# Recognition of a helix-turn-helix protein by an antibody Fv

The surface covered by the antibody comprised the face of one helix, the end of another, and a loop leading into a third. It belonged to a TFIIEalpha/SarR/Rpc3 HTH domain-containing protein from a viral metagenome, possibly a single domain of a longer chain. All structures here were computed, and each reported effect rests on a prediction of the interface rather than a measurement.

Target sequence: MPILAKHFFGINIADNHTIEQIVLDTLINNSCFNKNELAEQFNIKHPKLEQTLTHLASFGLIKCSKERCCIDENYLSSLSEKLKKMAG

Starting Fv: VH: EVQLVESGGGLVQPGGSLRLSCAASGFDSRYYFIHWVRQAPGKGLEWVGWIYPGYGATDYADSVKGRFTISADTSKNTAYLQMNSLRAEDTAVYYCARDDPSSLYWGQGTLVTVSS VL: DIQMTQSPSSLSASVGDRVTITCRASQDIYSYLAWYQQKPGKAPKLLIYSASSLQSGVPSRFSGSGSGTDFTLTISSLQPEDFATYYCQQDVQTIVTFGQGTKVEIK

The predicted pose of the binder on its target:
Amino acid sequence: MPILAKHFFGINIADNHTIEQIVLDTLINNSCFNKNELAEQFNIKHPKLEQTLTHLASFGLIKCSKERCCIDENYLSSLSEKLKKMAG
Amino acid sequence: EVQLVESGGGLVQPGGSLRLSCAASGFDSRYYFIHWVRQAPGKGLEWVGWIYPGYGATDYADSVKGRFTISADTSKNTAYLQMNSLRAEDTAVYYCARDDPSSLYWGQGTLVTVSS
Amino acid sequence: DIQMTQSPSSLSASVGDRVTITCRASQDIYSYLAWYQQKPGKAPKLLIYSASSLQSGVPSRFSGSGSGTDFTLTISSLQPEDFATYYCQQDVQTIVTFGQGTKVEIK
Repeated sequence: MPILAKHFFGINIADNHTIEQIVLDTLINNSCFNKNELAEQFNIKHPKLEQTLTHLASFGLIKCSKERCCIDENYLSSLSEKLKKMAG
Repeated sequence: EVQLVESGGGLVQPGGSLRLSCAASGFDSRYYFIHWVRQAPGKGLEWVGWIYPGYGATDYADSVKGRFTISADTSKNTAYLQMNSLRAEDTAVYYCARDDPSSLYWGQGTLVTVSS
Repeated sequence: DIQMTQSPSSLSASVGDRVTITCRASQDIYSYLAWYQQKPGKAPKLLIYSASSLQSGVPSRFSGSGSGTDFTLTISSLQPEDFATYYCQQDVQTIVTFGQGTKVEIK
């Protein structure tokens, strides 16, 4: 449950909370997204984006290849259940 | 054409308050970090803080934390710098700047003078 | 936070001189560095981005080099209009840090 607690309770991951939120929101809504498109659409500096993606992947929230990142299916399922309870 | 226009500068007494505006045009400010940067007369550039208006997130330099608040009204495409408890050392030209991938895109600045 | 240190703080040079300004970052910023020129009463003007890329409309006498922590701005033949203050800026972090500036004065 540590990973889920970090996901749902706003883990403080350095000074890039906003970029982390942008990435997670985008991947939750689209499942996968191209890295360069993330940087271009949201105007995120490339080194900061790579730092954020690496960090999120280390917590198991996302999975990235060379060109794109995708949301983790287990995280997405857990978030979906939480959103159902909050809408409730 | 991209523009950033700062306004609201002027003369204010120590301990006073002032609100600056940064009106953006030619782009959607919701998707950019917008910075405030100041320059005291004859001095270098000093970062004050940023806002990402689409998320309302902010960060501040230690020198202004607790006294300055950055906000935005996305419907007006405008960011604001609320300055409270002003001191003489806050006297500066205040710029807003859009954070581009490789650099900053600057407004023209507005002068704030804190003096008795 | 990444600290940016410029050298020198000021210099005097003659028209036609080769001028070199250096900037050092407190940690690796790869090639994510910008150089700005500022004249009195004006906003900073971008000269060089990504350490060595010349901004459109900037004269070719300006060049940038370096990577990692050590960077250089060069003016190959100083002109009267180059009398200004120059700043480096790291372009890696969400916060923005500038060097303290280098004032270039004409002898």

Antibody residues carry the prefix HC (heavy chain) or LC (light chain) and are numbered sequentially along each chain; residues without a prefix are the target's. Each mutant was made from, and compared with, the best design so far, called the incumbent.

## 1. HC Y32H and HC D99T

With HC Y32H and HC D99T, the antibody ended up binding far worse in the prediction. HC Y32, in CDR-H1, had packed against N43, while HC D99, in CDR-H3, had formed a salt bridge with K45. Histidine offered a smaller ring and threonine no charge, so both holds on the target loop may have weakened. The mutant could not be placed reliably, and the substitutions were not separated.

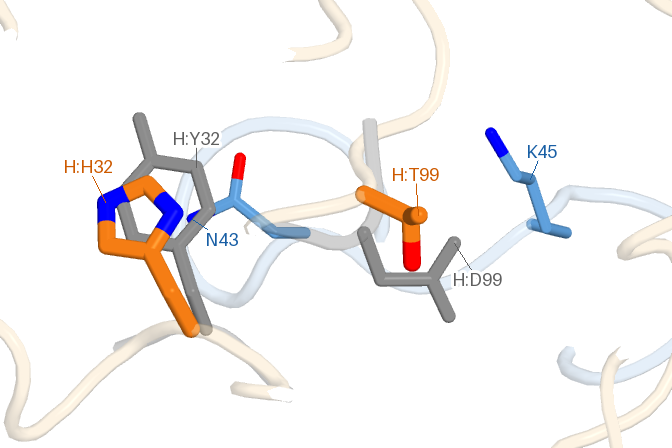
HC Y32H and HC D99T near N43 and K45, with old side chains gray, new ones orange and target residues blue. Dashes in these pictures mark polar contacts in a single prediction; the discussion ignores those that don't recur across predictions.

## 2. HC F33G, HC D100Y and HC S103A

For HC F33G, HC D100Y and HC S103A, the model indicated severely impaired binding. HC F33 had rested on T18 and I19, HC D100 had made a backbone hydrogen bond to K45, and HC S103 had only grazed that lysine. No dependable complex emerged. Glycine removed a hydrophobic ring from the helix face, a plausible cost, although the bulky new tyrosine could also have disturbed CDR-H3.

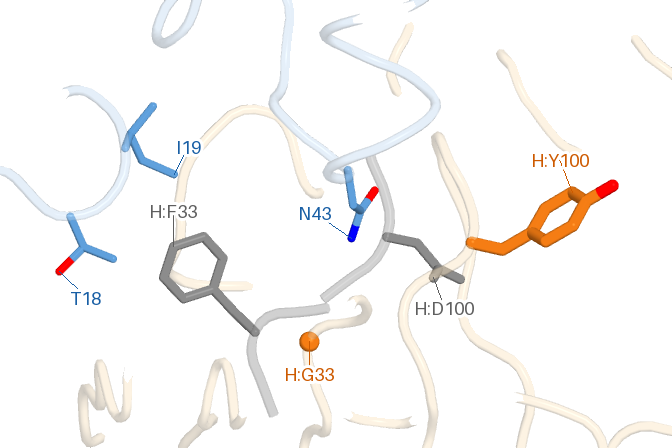
HC D100Y and HC F33G, shown with T18, I19 and N43.

## 3. HC A57N

HC A57N rendered the antibody a better predicted binder. The alanine, in CDR-H2, had simply packed against T18. Asparagine kept that packing and added hydrogen bonds to T18 and Q21. Its short amide, able both to donate and to accept, apparently suited these polar neighbors on the helix. This mutant became the incumbent.

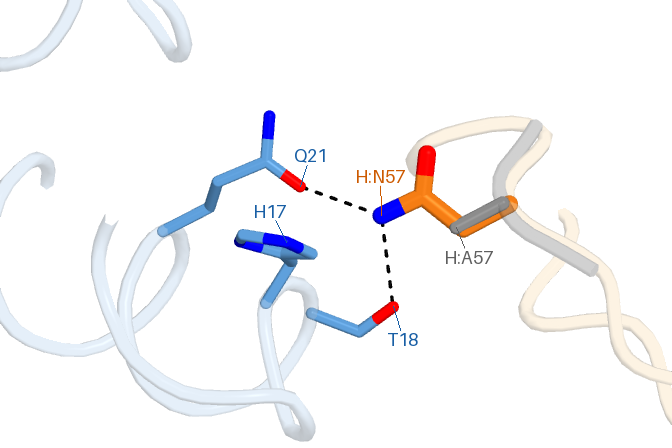
HC A57N beside H17, T18 and Q21.

## 4. HC W50L, HC Y52Q and HC N57Y

The mutant combining HC W50L, HC Y52Q and HC N57Y was predicted to lose much of its affinity. HC W50 had only brushed T18, but HC Y52 had packed on T18 and I22 and hydrogen-bonded to the backbone of F42, linking two helices. HC N57 had supplied the new bonds to T18 and Q21. The mutant's position was uncertain; remodeling so much of CDR-H2 probably sacrificed both packing and polar complementarity.

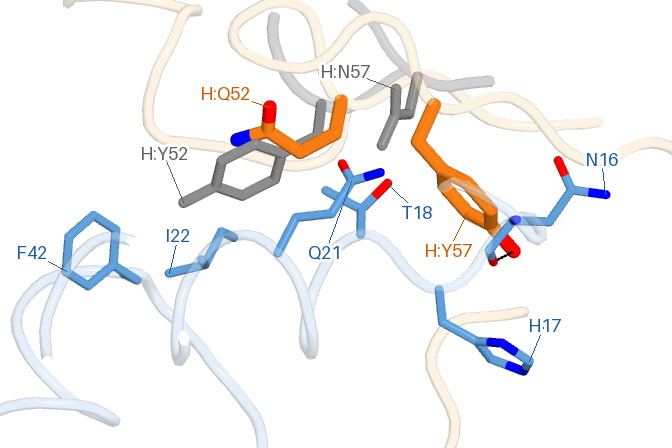
HC N57Y and HC Y52Q, shown with N16, H17, T18, Q21, I22 and F42.

## 5. HC D99Q

The HC D99Q mutant, set against the incumbent, was a far weaker predicted binder. A longer, neutral amide replaced the carboxylate that had paired with K45, and no convincing binding geometry was found. Here the effect belonged to one substitution, suggesting that the salt bridge mattered in these surroundings.

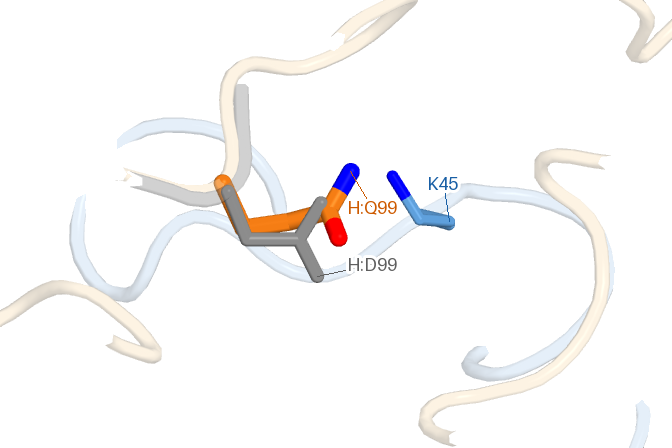
HC D99Q near K45, with the mutant superimposed on the earlier design's pose.

## 6. HC Y55L, HC D100W and LC Q93H

When HC Y55L, HC D100W and LC Q93H were made, predicted recognition deteriorated sharply. HC Y55 had lain across Q21, I22 and D25 and hydrogen-bonded to D25, a bond that a leucine side chain cannot make. HC D100 had bonded to K45 through the backbone, whereas LC Q93, in CDR-L3, had no consistent partner. Without a reliable structure, the loss of the tyrosine could not be distinguished from possible crowding by tryptophan or an effect of histidine.

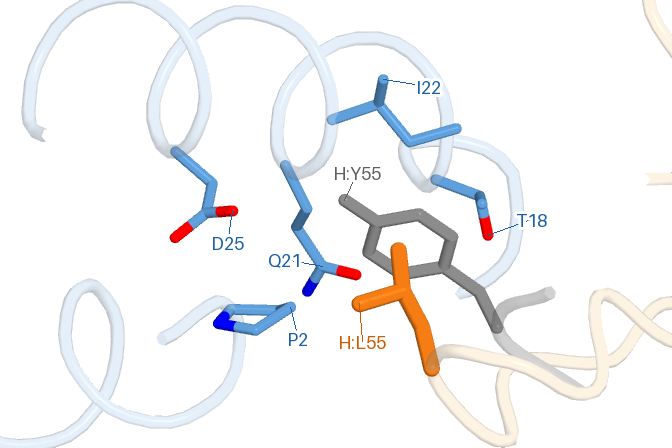
HC Y55L, shown with P2, T18, Q21, I22 and D25.

## 7. HC Y32W, HC D99N and LC V92S

As for HC Y32W, HC D99N and LC V92S, the antibody was computed to bind far worse. The original residues had packed on N43, paired with K45 and packed on P47, respectively. Asparagine preserved the shape of aspartate without its charge, serine offered proline less nonpolar surface, and tryptophan demanded more room. Any of these might explain why the mutant found no settled position.

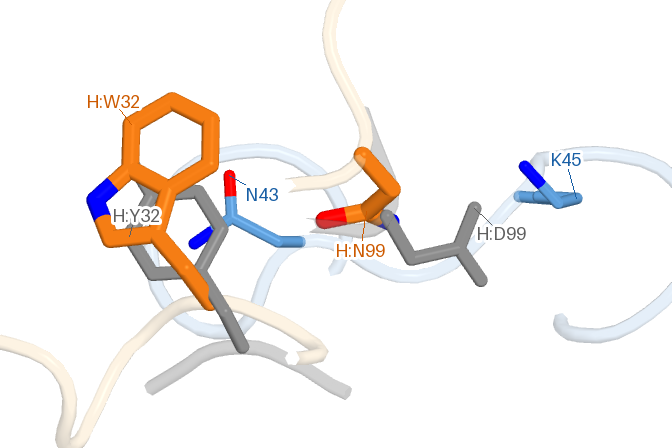
HC D99N and HC Y32W near N43 and K45, overlaid on the earlier design's pose.

## 8. HC F33N and LC D91H

Modeling of HC F33N with LC D91H pointed to greatly impaired binding, with no trustworthy pose. The first substitution exchanged the ring on T18 and I19 for a small polar group. The second removed a CDR-L3 carboxylate that had packed against K45 and formed a salt bridge with it. Both parts of the epitope thus seemed to lose a suitable partner.

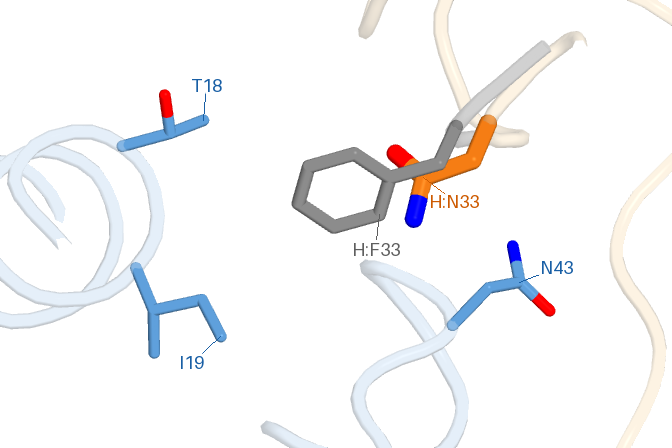
HC F33N with T18, I19 and N43, overlaid on the earlier design's pose.

## 9. HC D99Q, HC D100T and LC D91E

Together, HC D99Q, HC D100T and LC D91E made the antibody more potent at binding the target, according to the prediction. Both salt bridges to K45 disappeared, as did the backbone bond from HC D100. Instead, HC Q99 packed on K45 and hydrogen-bonded to the backbone of N43. HC T100 lightly touched N43 and K45, and LC E91 lightly touched K45 and P47. Nearby, HC P101 gained packing on E40 and N43, and LC Q93 gained a backbone hydrogen bond to K45.

The same glutamine had been damaging alone, so its value depended on one or both companions. The loops apparently found another way to hold this segment, trading charge pairs for packing and hydrogen bonds. All three substitutions were carried forward.

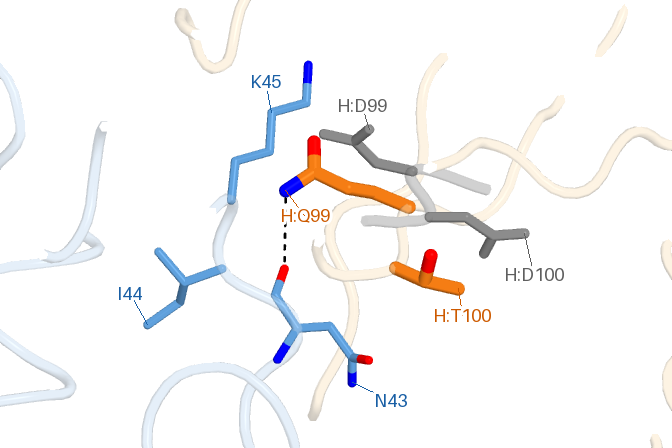
HC D99Q and HC D100T beside N43, I44 and K45.

## 10. HC Y32R, HC Y55L and LC Y32A

The mutant bearing HC Y32R, HC Y55L and LC Y32A was expected to lose affinity heavily. It gave up tyrosines that had packed on N43, on Q21 and I22, and on P47, respectively, along with the hydrogen bond to D25. No reliable complex was obtained. HC Y55L had again accompanied a large decline, but never alone, and the loss of aromatic surface may have been cumulative.

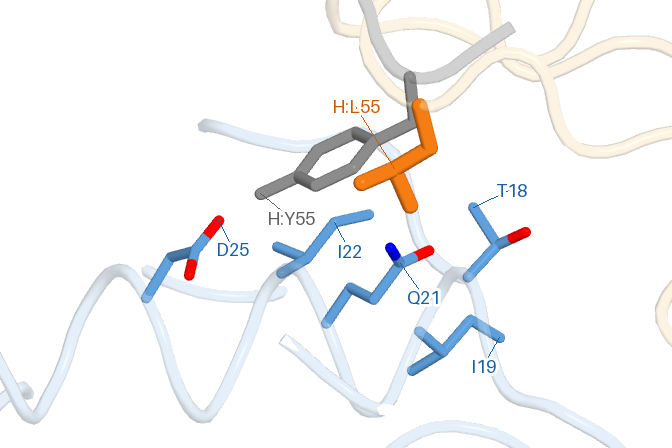
HC Y55L with T18, I19, Q21, I22 and D25, superimposed on the earlier design's pose.

## 11. HC Y31N

Compared with the incumbent, HC Y31N gave a roughly equivalent predicted binder. The CDR-H1 tyrosine had packed on F42 and made a backbone hydrogen bond to N43. Asparagine lost the packing but preserved the bond, suggesting that this ring contributed little. The incumbent was retained.

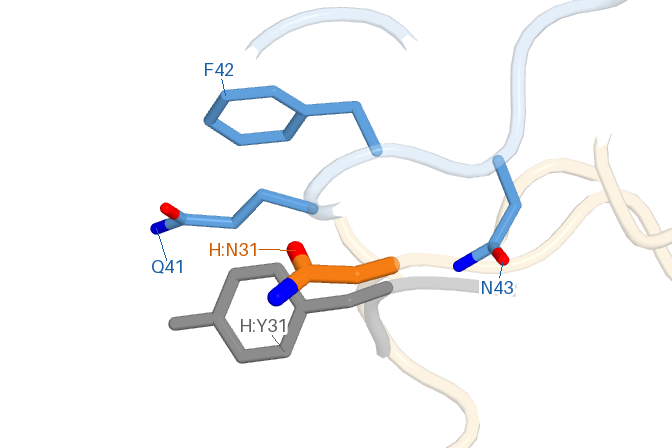
HC Y31N beside Q41, F42 and N43.

## 12. HC Y31N, HC S102T and LC Y30S

With HC Y31N, HC S102T and LC Y30S in place, predicted recognition improved. HC N31 again kept only the backbone bond to N43. HC T102 just reached H46, where serine had made no lasting contact, and neither residue at LC position 30, in CDR-L1, engaged the target steadily. Since HC Y31N alone had been neutral, the gain presumably required one or both of the others, though these sparse contacts did not explain it. The mutant became the incumbent.

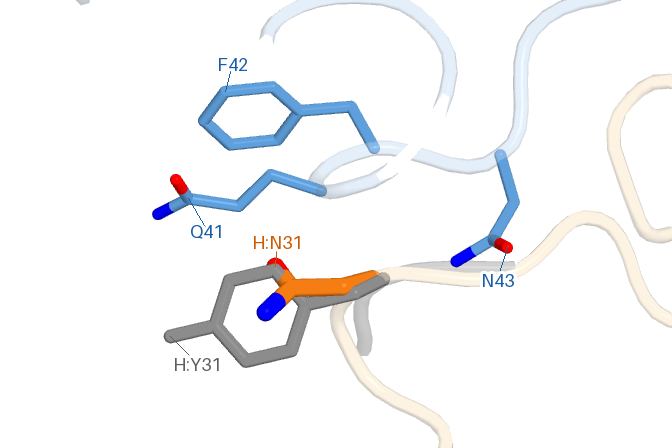
HC Y31N, shown with Q41, F42 and N43.

## 13. LC T94Q

LC T94Q left the antibody binding about as well as before in the model. The CDR-L3 threonine had skimmed I19, K45 and K48; glutamine skimmed only I19 and K45. LC E91 gained a salt bridge with K45, yet that attractive-looking contact brought no net advantage. The substitution was not adopted at this step.

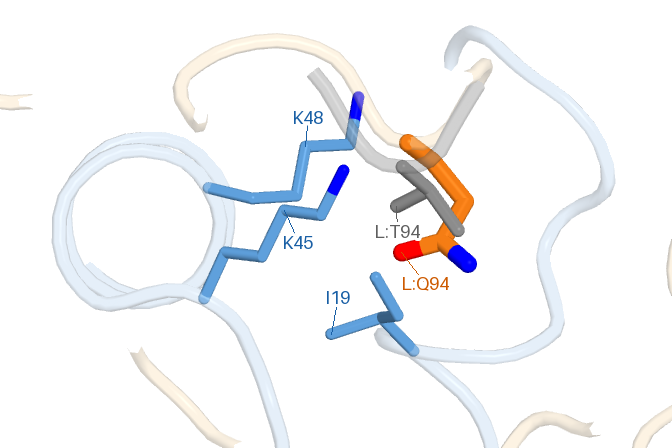
LC T94Q near I19, K45 and K48.

## 14. LC Q89I

The prediction for LC Q89I was strongly impaired binding. Glutamine, at the base of CDR-L3, had made only marginal contact with K45. Isoleucine made no steady contact, and the antibody shifted on the target. So faint a contact hardly explained the effect; the branched, nonpolar side chain may have disturbed the support for the loops around the lysine.

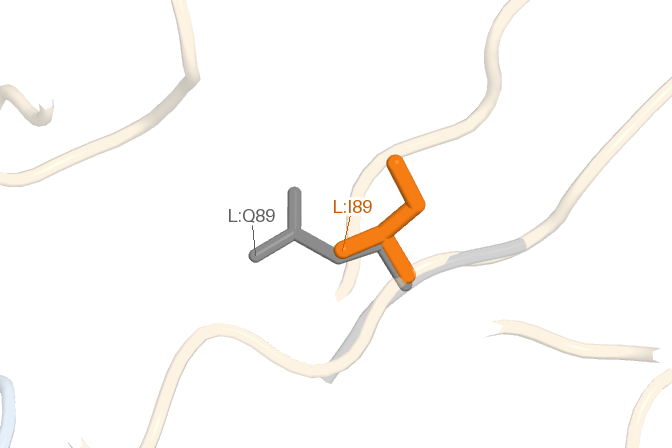
LC Q89I, with the earlier antibody superimposed on the new pose and no target residue near enough to draw.

## 15. HC Y32T, HC Y52W and LC T94N

HC Y32T, HC Y52W and LC T94N rendered the antibody far less potent in predicted binding. HC T32 replaced packing on N43 with a hydrogen bond. HC W52 still packed on T18 and I22 and now on F42, but lost the bond to the F42 backbone. LC N94 grazed I19 and K45 and no longer K48. In addition, HC P101 lost its packing on A39 and H46. The new contacts apparently could not offset the missing bond and loosened CDR-H3, although no substitution was isolated.

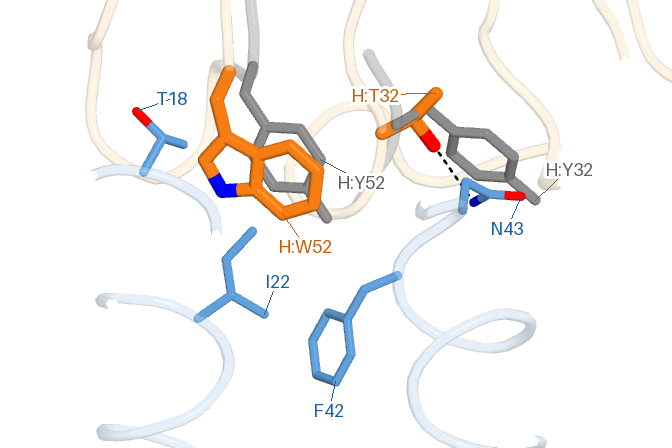
HC Y52W and HC Y32T, shown with T18, I22, F42 and N43.

## 16. LC T94Q and LC V96L

The mutant with LC T94Q and LC V96L was predicted to gain affinity. As before, LC Q94 lightly touched I19 and K45, dropping the contact with K48, and LC E91 formed its salt bridge with K45. LC L96 now just reached that lysine, which valine had not steadily contacted. Because LC T94Q alone had produced the bridge without a gain, leucine was the likely difference, perhaps by filling space beside K45. It was not tested without the glutamine, and both were kept.

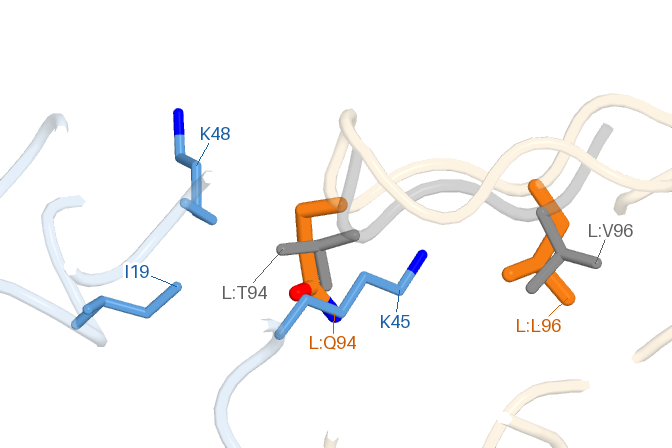
LC T94Q and LC V96L near I19, K45 and K48.

## What the target asked of a binder

Mutant 16 was the best design overall, with a confidently modeled interface and far better predicted binding than the starting Fv. It carried HC Y31N, HC A57N, HC D99Q, HC D100T and HC S102T, together with LC Y30S, LC D91E, LC T94Q and LC V96L.

Final Fv: VH: EVQLVESGGGLVQPGGSLRLSCAASGFDSRNYFIHWVRQAPGKGLEWVGWIYPGYGNTDYADSVKGRFTISADTSKNTAYLQMNSLRAEDTAVYYCARQTPTSLYWGQGTLVTVSS VL: DIQMTQSPSSLSASVGDRVTITCRASQDISSYLAWYQQKPGKAPKLLIYSASSLQSGVPSRFSGSGSGTDFTLTISSLQPEDFATYYCQQEVQQILTFGQGTKVEIK

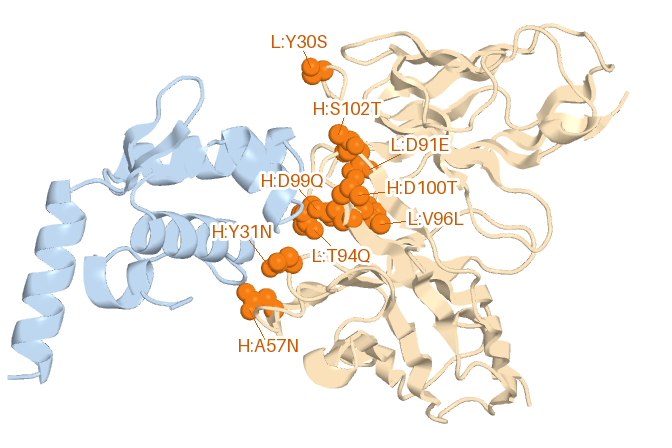
The final complex, with the target pale blue, the antibody pale orange and side chains that differ from the start as orange spheres.

On the helix from T18 to D25, the predictions favored aromatic packing with well-placed polar groups. HC F33 covered T18 and I19, while HC Y52 and HC Y55 shared I22 and bonded to the F42 backbone and D25, respectively. The clearest single gain came from a short amide, HC N57, facing T18 and Q21. At the edge, HC W50 and the backbone of HC T58 met N16.

From A39 to P47, the predictions favored a close fit centered on N43 and K45. HC Y32 and HC P101 packed on N43, and HC N31 and HC Q99 supplied hydrogen bonds to it. K45 was held by HC Q99, the carboxylate of LC E91 and a backbone bond with LC Q93, with LC L96 alongside. LC Y32 and LC V92 gave P47 nonpolar surface.

The predictions argued against isoleucine at LC position 89 and against neutralizing HC D99 without suitable changes around it. They also disfavored replacing HC Y32, HC F33, HC Y52 or HC Y55, although those were altered only in combinations, whereas the ring of HC Y31 was dispensable. Around K45, they favored neighboring side chains that fitted together over simply adding negative charge.